Mutating a nanobody against a DUF4433 domain-containing protein

The target was a DUF4433 domain-containing protein from the Terrabacteria group.

Target sequence: MRLFHVSEEDSIDIFNPRIPERNDLDKSVGLVWAIDEQRLPNFLTPRNCPRITYHVGEKTSVKDKRVYFTTPDIKHVVIIESKWFEAMKNTSLFIYEFDPKDFELQDSIAGYYISKVRQIPIAKYIISDLFAALFERNVELRVVKNLWDISDRIKGTTLNWSICRMGYAQPRM

Starting nanobody, numbered sequentially along the chain: QVQLVESGGGLVQVGGSLRLSCVVSGSFFDDDIIGWYRQAPGKRREMVADIANEENIKYAGSVKGRFTISRDNAKKTSYLQMNNVKPEDTGVYYCRLDSEAQYWGQGTQVTVSS

Every structure and binding outcome here was computed, and none was measured.

Trial 1 made K58->N in the binder's CDR2. K58 formed a salt bridge with target D152 and lay against the like-charged target R172. Due to K58->N, the predicted interaction was undermined. Asparagine still touched R172 but lost the bridge, suggesting that attraction to D152 had outweighed any repulsion from the arginine. The starting design remained the parent sequence.

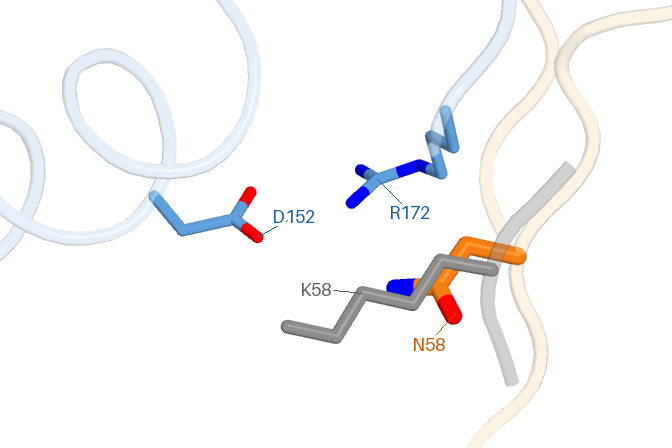
K58->N beside target D152 and R172, with the old side chain gray, the new one orange and target residues blue. These views use one predicted model apiece and draw its polar contacts as dashes; a bond that most other predictions lack is treated as absent in the text.

Trial 2 made D31->G/E55->Y. In CDR1, D31 rested against target R165 and Y168 and shared backbone hydrogen bonds with target M166 and G167. In CDR2, E55 grazed target P171. The bottom line was much poorer predicted binding. Glycine kept the backbone bonds but lost the packing, and tyrosine found no lasting partner. Removing the side chain at 31 plausibly hurt, although neither mutation was tested alone.

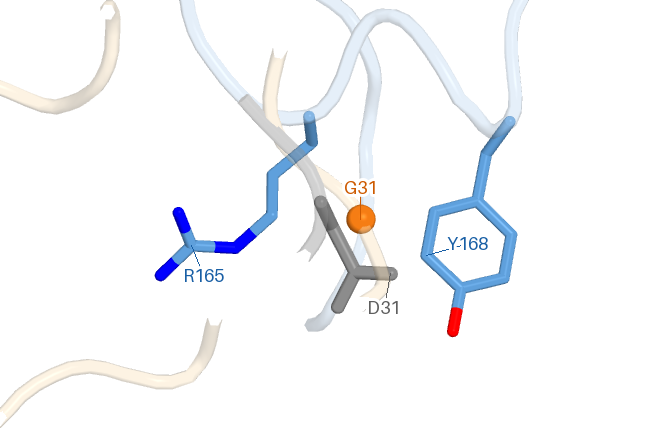
D31->G beside target R165 and Y168.

Trial 3 made I33->D/A101->L. I33 in CDR1 sat against target W148 and M166, and A101 in CDR3 against target I109 and A110. The prediction marked the pair as strongly affinity-reducing. The variant could not be placed reliably on the target. A carboxylate on a hydrophobic patch could have been costly, as could leucine's extra bulk.

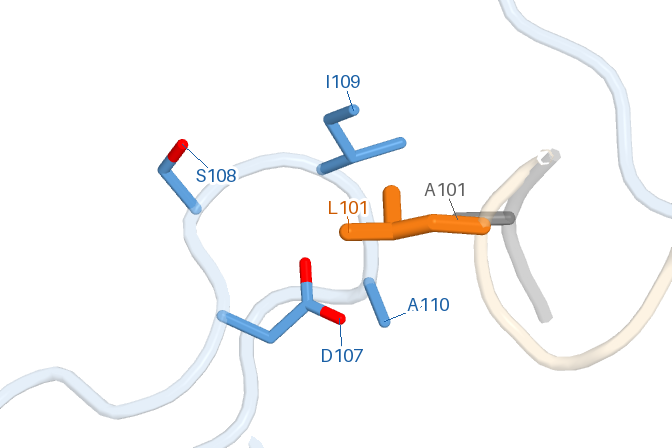
A101->L, laid onto the parent's pose, with target D107, S108, I109 and A110.

Trial 4 made F28->Q/Q102->L. F28 in CDR1 brushed target R165, while Q102 in CDR3 lay against target W161 and hydrogen-bonded to its backbone. For the binder in complex with the target, this change was predicted to reduce affinity sharply. No dependable pose emerged. Leucine's side chain cannot hydrogen-bond, which offered one possible explanation, but the two effects were not separated.

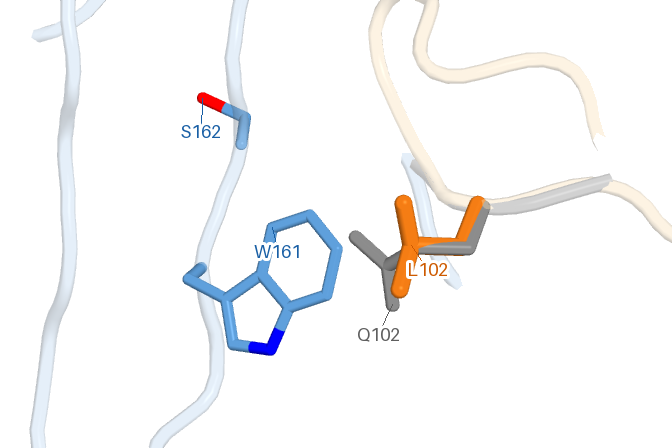
Q102->L, laid onto the parent's pose, with target W161 and S162.

Trial 5 made F28->G/A101->I, replacing the ring near target R165 and the methyl group against target I109 and A110. For this variant, computed affinity declined steeply. Neither new residue held a contact, and the neighboring binder E100 lost its packing with target F43 and C164. Isoleucine may have been too large for the site and displaced that stretch of CDR3.

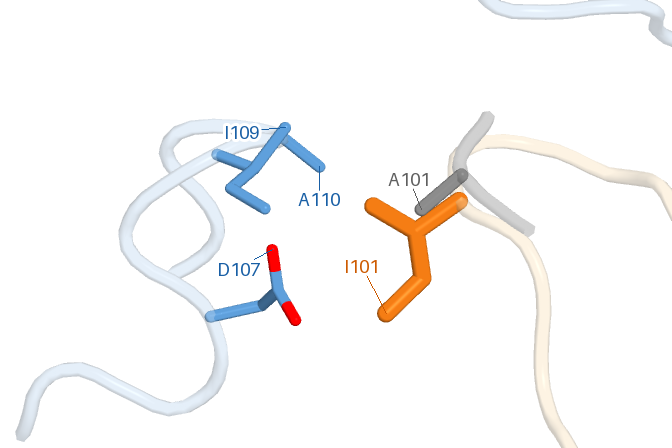
A101->I beside target D107, I109 and A110.

Trial 6 made N56->V in CDR2. N56 touched target W148 and P171 and hydrogen-bonded to the backbone of target R172. In this variant, modelled recognition was far poorer than in the parent sequence. Valine retained only W148, and binder D50 lost its salt bridge to R172. The amide had probably helped hold that arginine in place for its other partners.

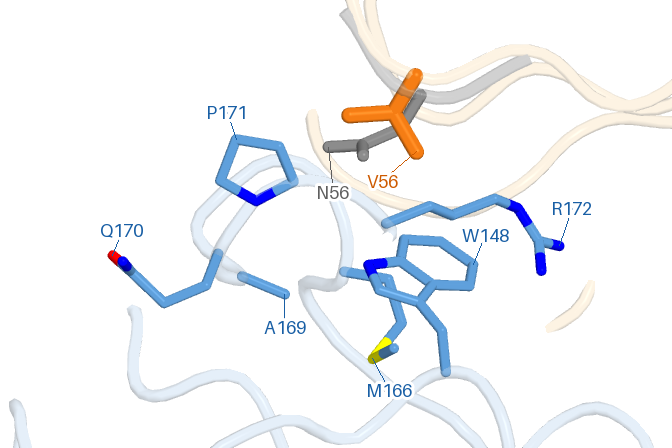
N56->V among target W148, M166, A169, Q170, P171 and R172.

Trial 7 made D31->N/Y103->D. Binder D31 lay against target R165 and Y168, and Y103 in CDR3 hydrogen-bonded to target D107. Due to this pair, the modelled interaction was weakened. N31 kept the backbone bonds and added a hydrogen bond to Y168, but D103 held no contact. The pose shifted: binder Q1, R96 and D98 found new contacts, while E100 left target F43 and C164. Repulsion between D103 and target D107 may have driven the move.

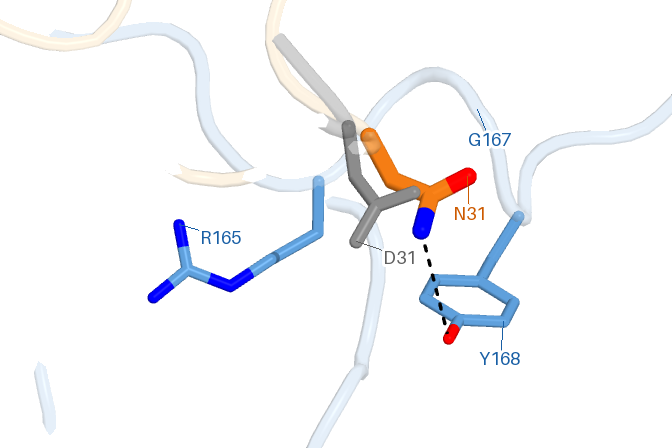
D31->N beside target R165, G167 and Y168.

Trial 8 made F28->G alone, removing the ring that skimmed target R165. The bottom line was essentially unaffected predicted binding, and the parent sequence was retained. Glycine also skimmed R165, so the ring appeared dispensable. This pointed to A101->I as the damaging mutation in trial 5, at least alongside G28.

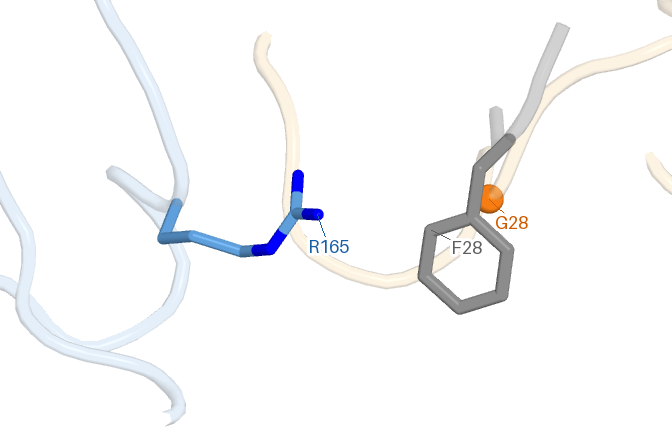
F28->G beside target R165.

Trial 9 made K58->F, replacing the lysine that bridged to target D152 and leaned on target R172. The prediction classed it as affinity-reducing. Phenylalanine kept the R172 contact without the bridge. A polar and an aromatic replacement had now both fallen short, which suggested that the positive charge mattered.

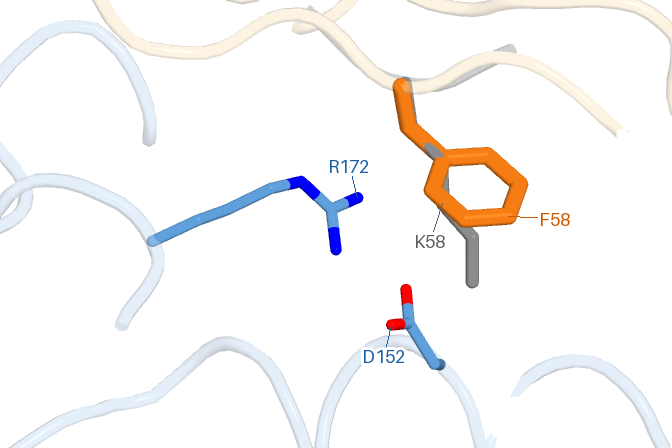
K58->F beside target D152 and R172.

Trial 10 made K58->F/D98->Y. Binder K58 formed a salt bridge with target D152, and D98 in CDR3 formed another with target K155. For the modelled complex, this was an affinity-reducing change. F58 hardly reached target R172, while Y98 settled against target K155, W161 and I163, and binder R96 was no longer close to the like-charged K155. Those gains apparently did not make up for the lost bridges.

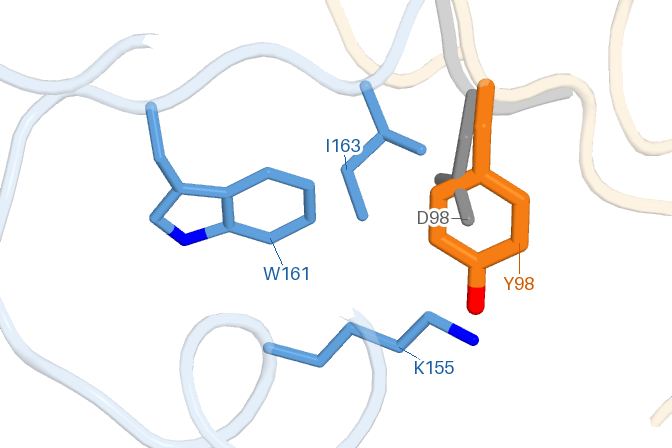
D98->Y beside target K155, W161 and I163.

Trial 11 made F28->V/Y103->F. Binder F28 lightly touched target R165, and Y103 hydrogen-bonded to target D107. For this variant, predicted affinity held about steady, and neither mutation was kept. Neither new residue had a stable contact. Binder S99, E100 and A101 lost contacts with target I163, C164 and I109, respectively, while D31 gained a hydrogen bond to target Y168. That gain may have compensated, but the contacts did not fully explain the tie.

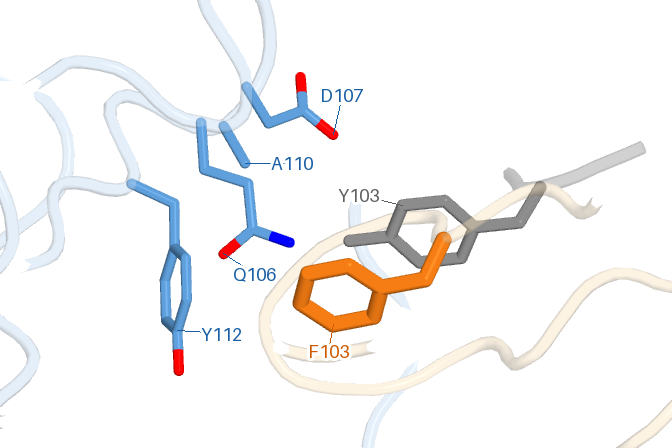
Y103->F among target Q106, D107, A110 and Y112.

Trial 12 made S99->G in CDR3, where serine shared a backbone hydrogen bond with target I163. In this variant, predicted recognition was poorer than in the parent sequence. The bond survived, and binder R96 even gained packing with target W161, so the contacts gave no clear cause. Glycine's flexibility may have made the loop costlier to order.

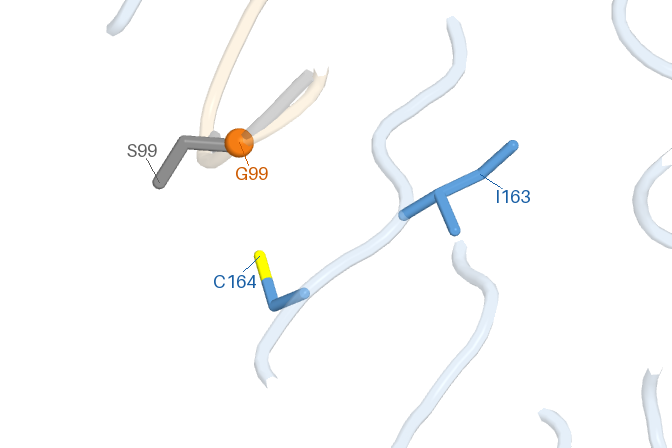
S99->G beside target I163 and C164.

Trial 13 made S27->Y/D31->N in CDR1. S27 grazed target R22, while D31 touched target R165 and Y168 and bonded to the backbone of target M166 and G167. Due to this pair, the predicted interaction was reinforced, and the variant became the parent sequence. Y27 only brushed R165. N31 kept the backbone bonds and Y168 packing, left R165 and hydrogen-bonded to Y168. That bond may have helped, but it also appeared in the weaker variant of trial 7, and neither mutation was isolated.

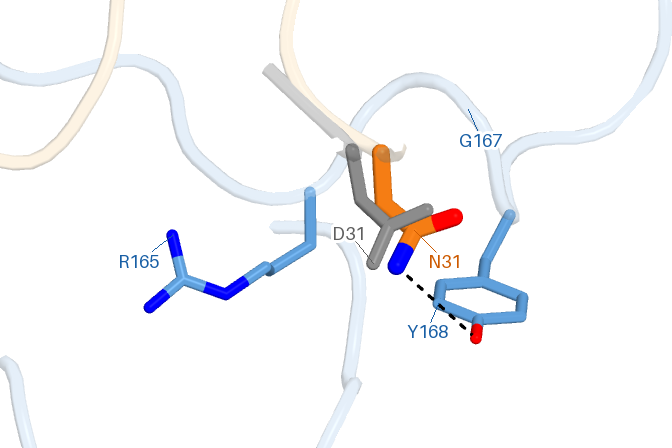
D31->N beside target R165, G167 and Y168.

Trial 14 made N31->S, replacing the amide that lay against target Y168 and hydrogen-bonded to it. The bottom line was improved predicted binding, and S31 joined Y27 in the parent sequence. Serine gave up that hydrogen bond, kept the backbone bonds and touched both target R165 and Y168. Binder Q1 also gained contact with target W33. A compact, uncharged side chain perhaps fitted best here, although the original aspartate had made the same local contacts.

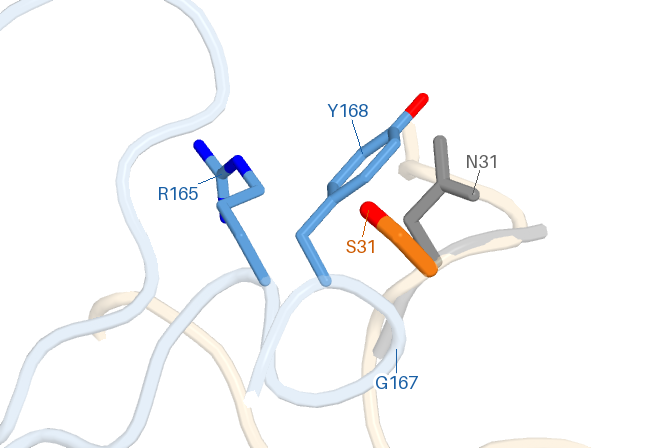
N31->S beside target R165, G167 and Y168.

Trial 15 made S99->R. In the current parent sequence, S99 hydrogen-bonded to target R165 as well as to the backbone of target I163. The prediction marked the mutation as strongly affinity-reducing. Arginine kept the backbone bond but put a positive charge beside R165 in place of the hydrogen bond. Binder Q1 and N56 lost their contacts with target W33 and P171, respectively. Repulsion and bulk probably both contributed.

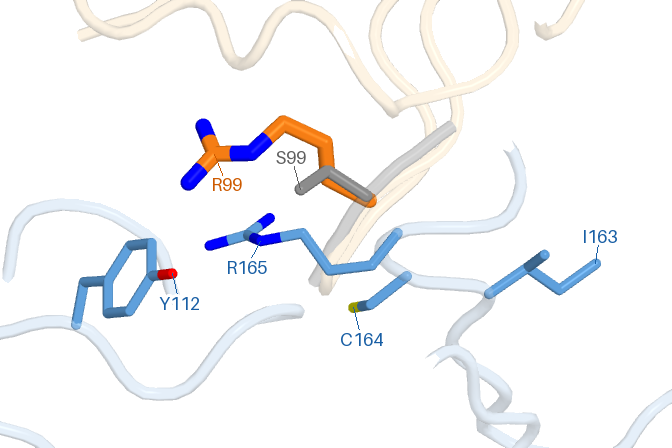
S99->R among target Y112, I163, C164 and R165.

Trial 16 made R96->P/D98->N in CDR3. R96 sat near the like-charged target K155, with which D98 formed a salt bridge. For the complex, the change was predicted to reduce affinity greatly. The binder's position was too uncertain to assign contacts. Proline may have distorted the loop, and asparagine lacked the charge for the bridge; either could have been responsible.

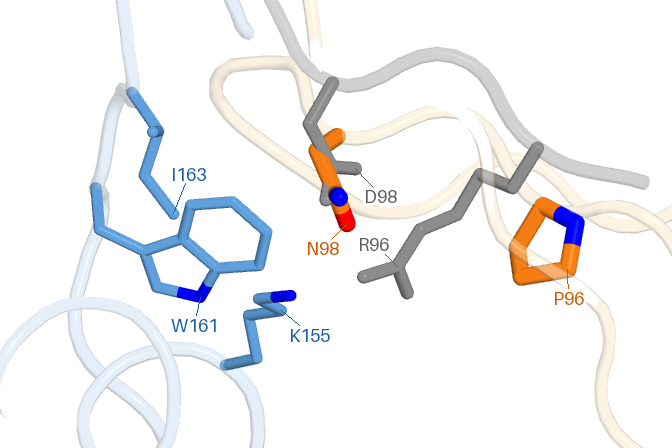
R96->P/D98->N beside target K155, W161 and I163.

Trial 17 made F28->E in CDR1, where the ring now just reached target R22. For this variant, computed affinity declined. Glutamate found no steady partner, binder F29 and D32 lost their packing with target R165, and Q1 left target W33. Since glycine had been tolerated at 28 in the starting design, the added charge may have unsettled an already acidic loop.

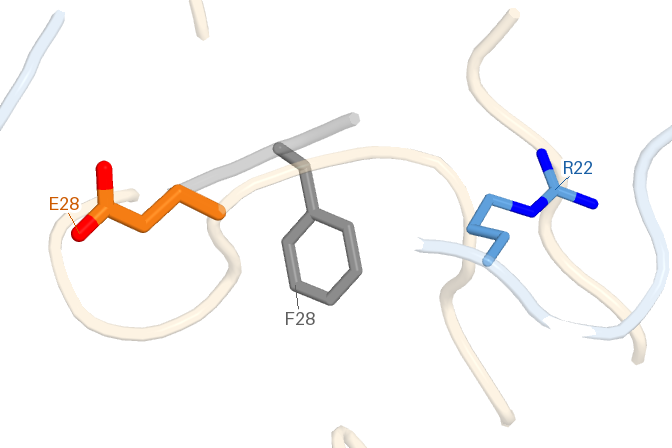
F28->E beside target R22.

The best design overall came from trial 14. It carried S27->Y/D31->S and was predicted to bind far better than the start, with a confidently modelled interface.

Final sequence: QVQLVESGGGLVQVGGSLRLSCVVSGYFFDSDIIGWYRQAPGKRREMVADIANEENIKYAGSVKGRFTISRDNAKKTSYLQMNNVKPEDTGVYYCRLDSEAQYWGQGTQVTVSS

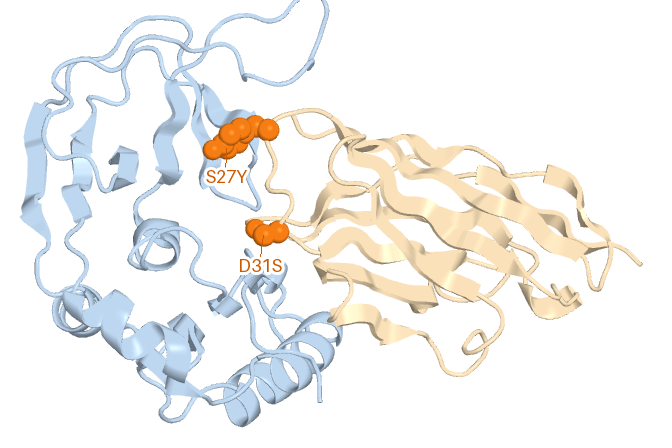
The final complex, with the target pale blue, the binder pale orange and side chains that differ from the start as orange spheres.

The predictions favored a binder that gripped the target's W161 to Y168 stretch with both CDR1 and CDR3. In CDR1, that meant serine at 31, alongside tyrosine at 27, with acidic D32 facing target R165 and hydrophobic I33 on target W148 and M166. In CDR3, it meant acidic D98 facing target K155, serine at 99, E100 between target R51 and R165, a small residue at 101 and an amide at 102, although several of these were changed only in pairs or not at all. CDR2 did best with an amide at 56 for the backbone of target R172 and a positive charge at 58 for target D152. The ring at 28 and the hydroxyl at 103 appeared expendable. The predictions argued against glycine or arginine at 99, bulk at 101, trading salt bridges or hydrogen-bonding amides for hydrophobic groups, and placing acids at 28 or, less certainly, at 33 and 103.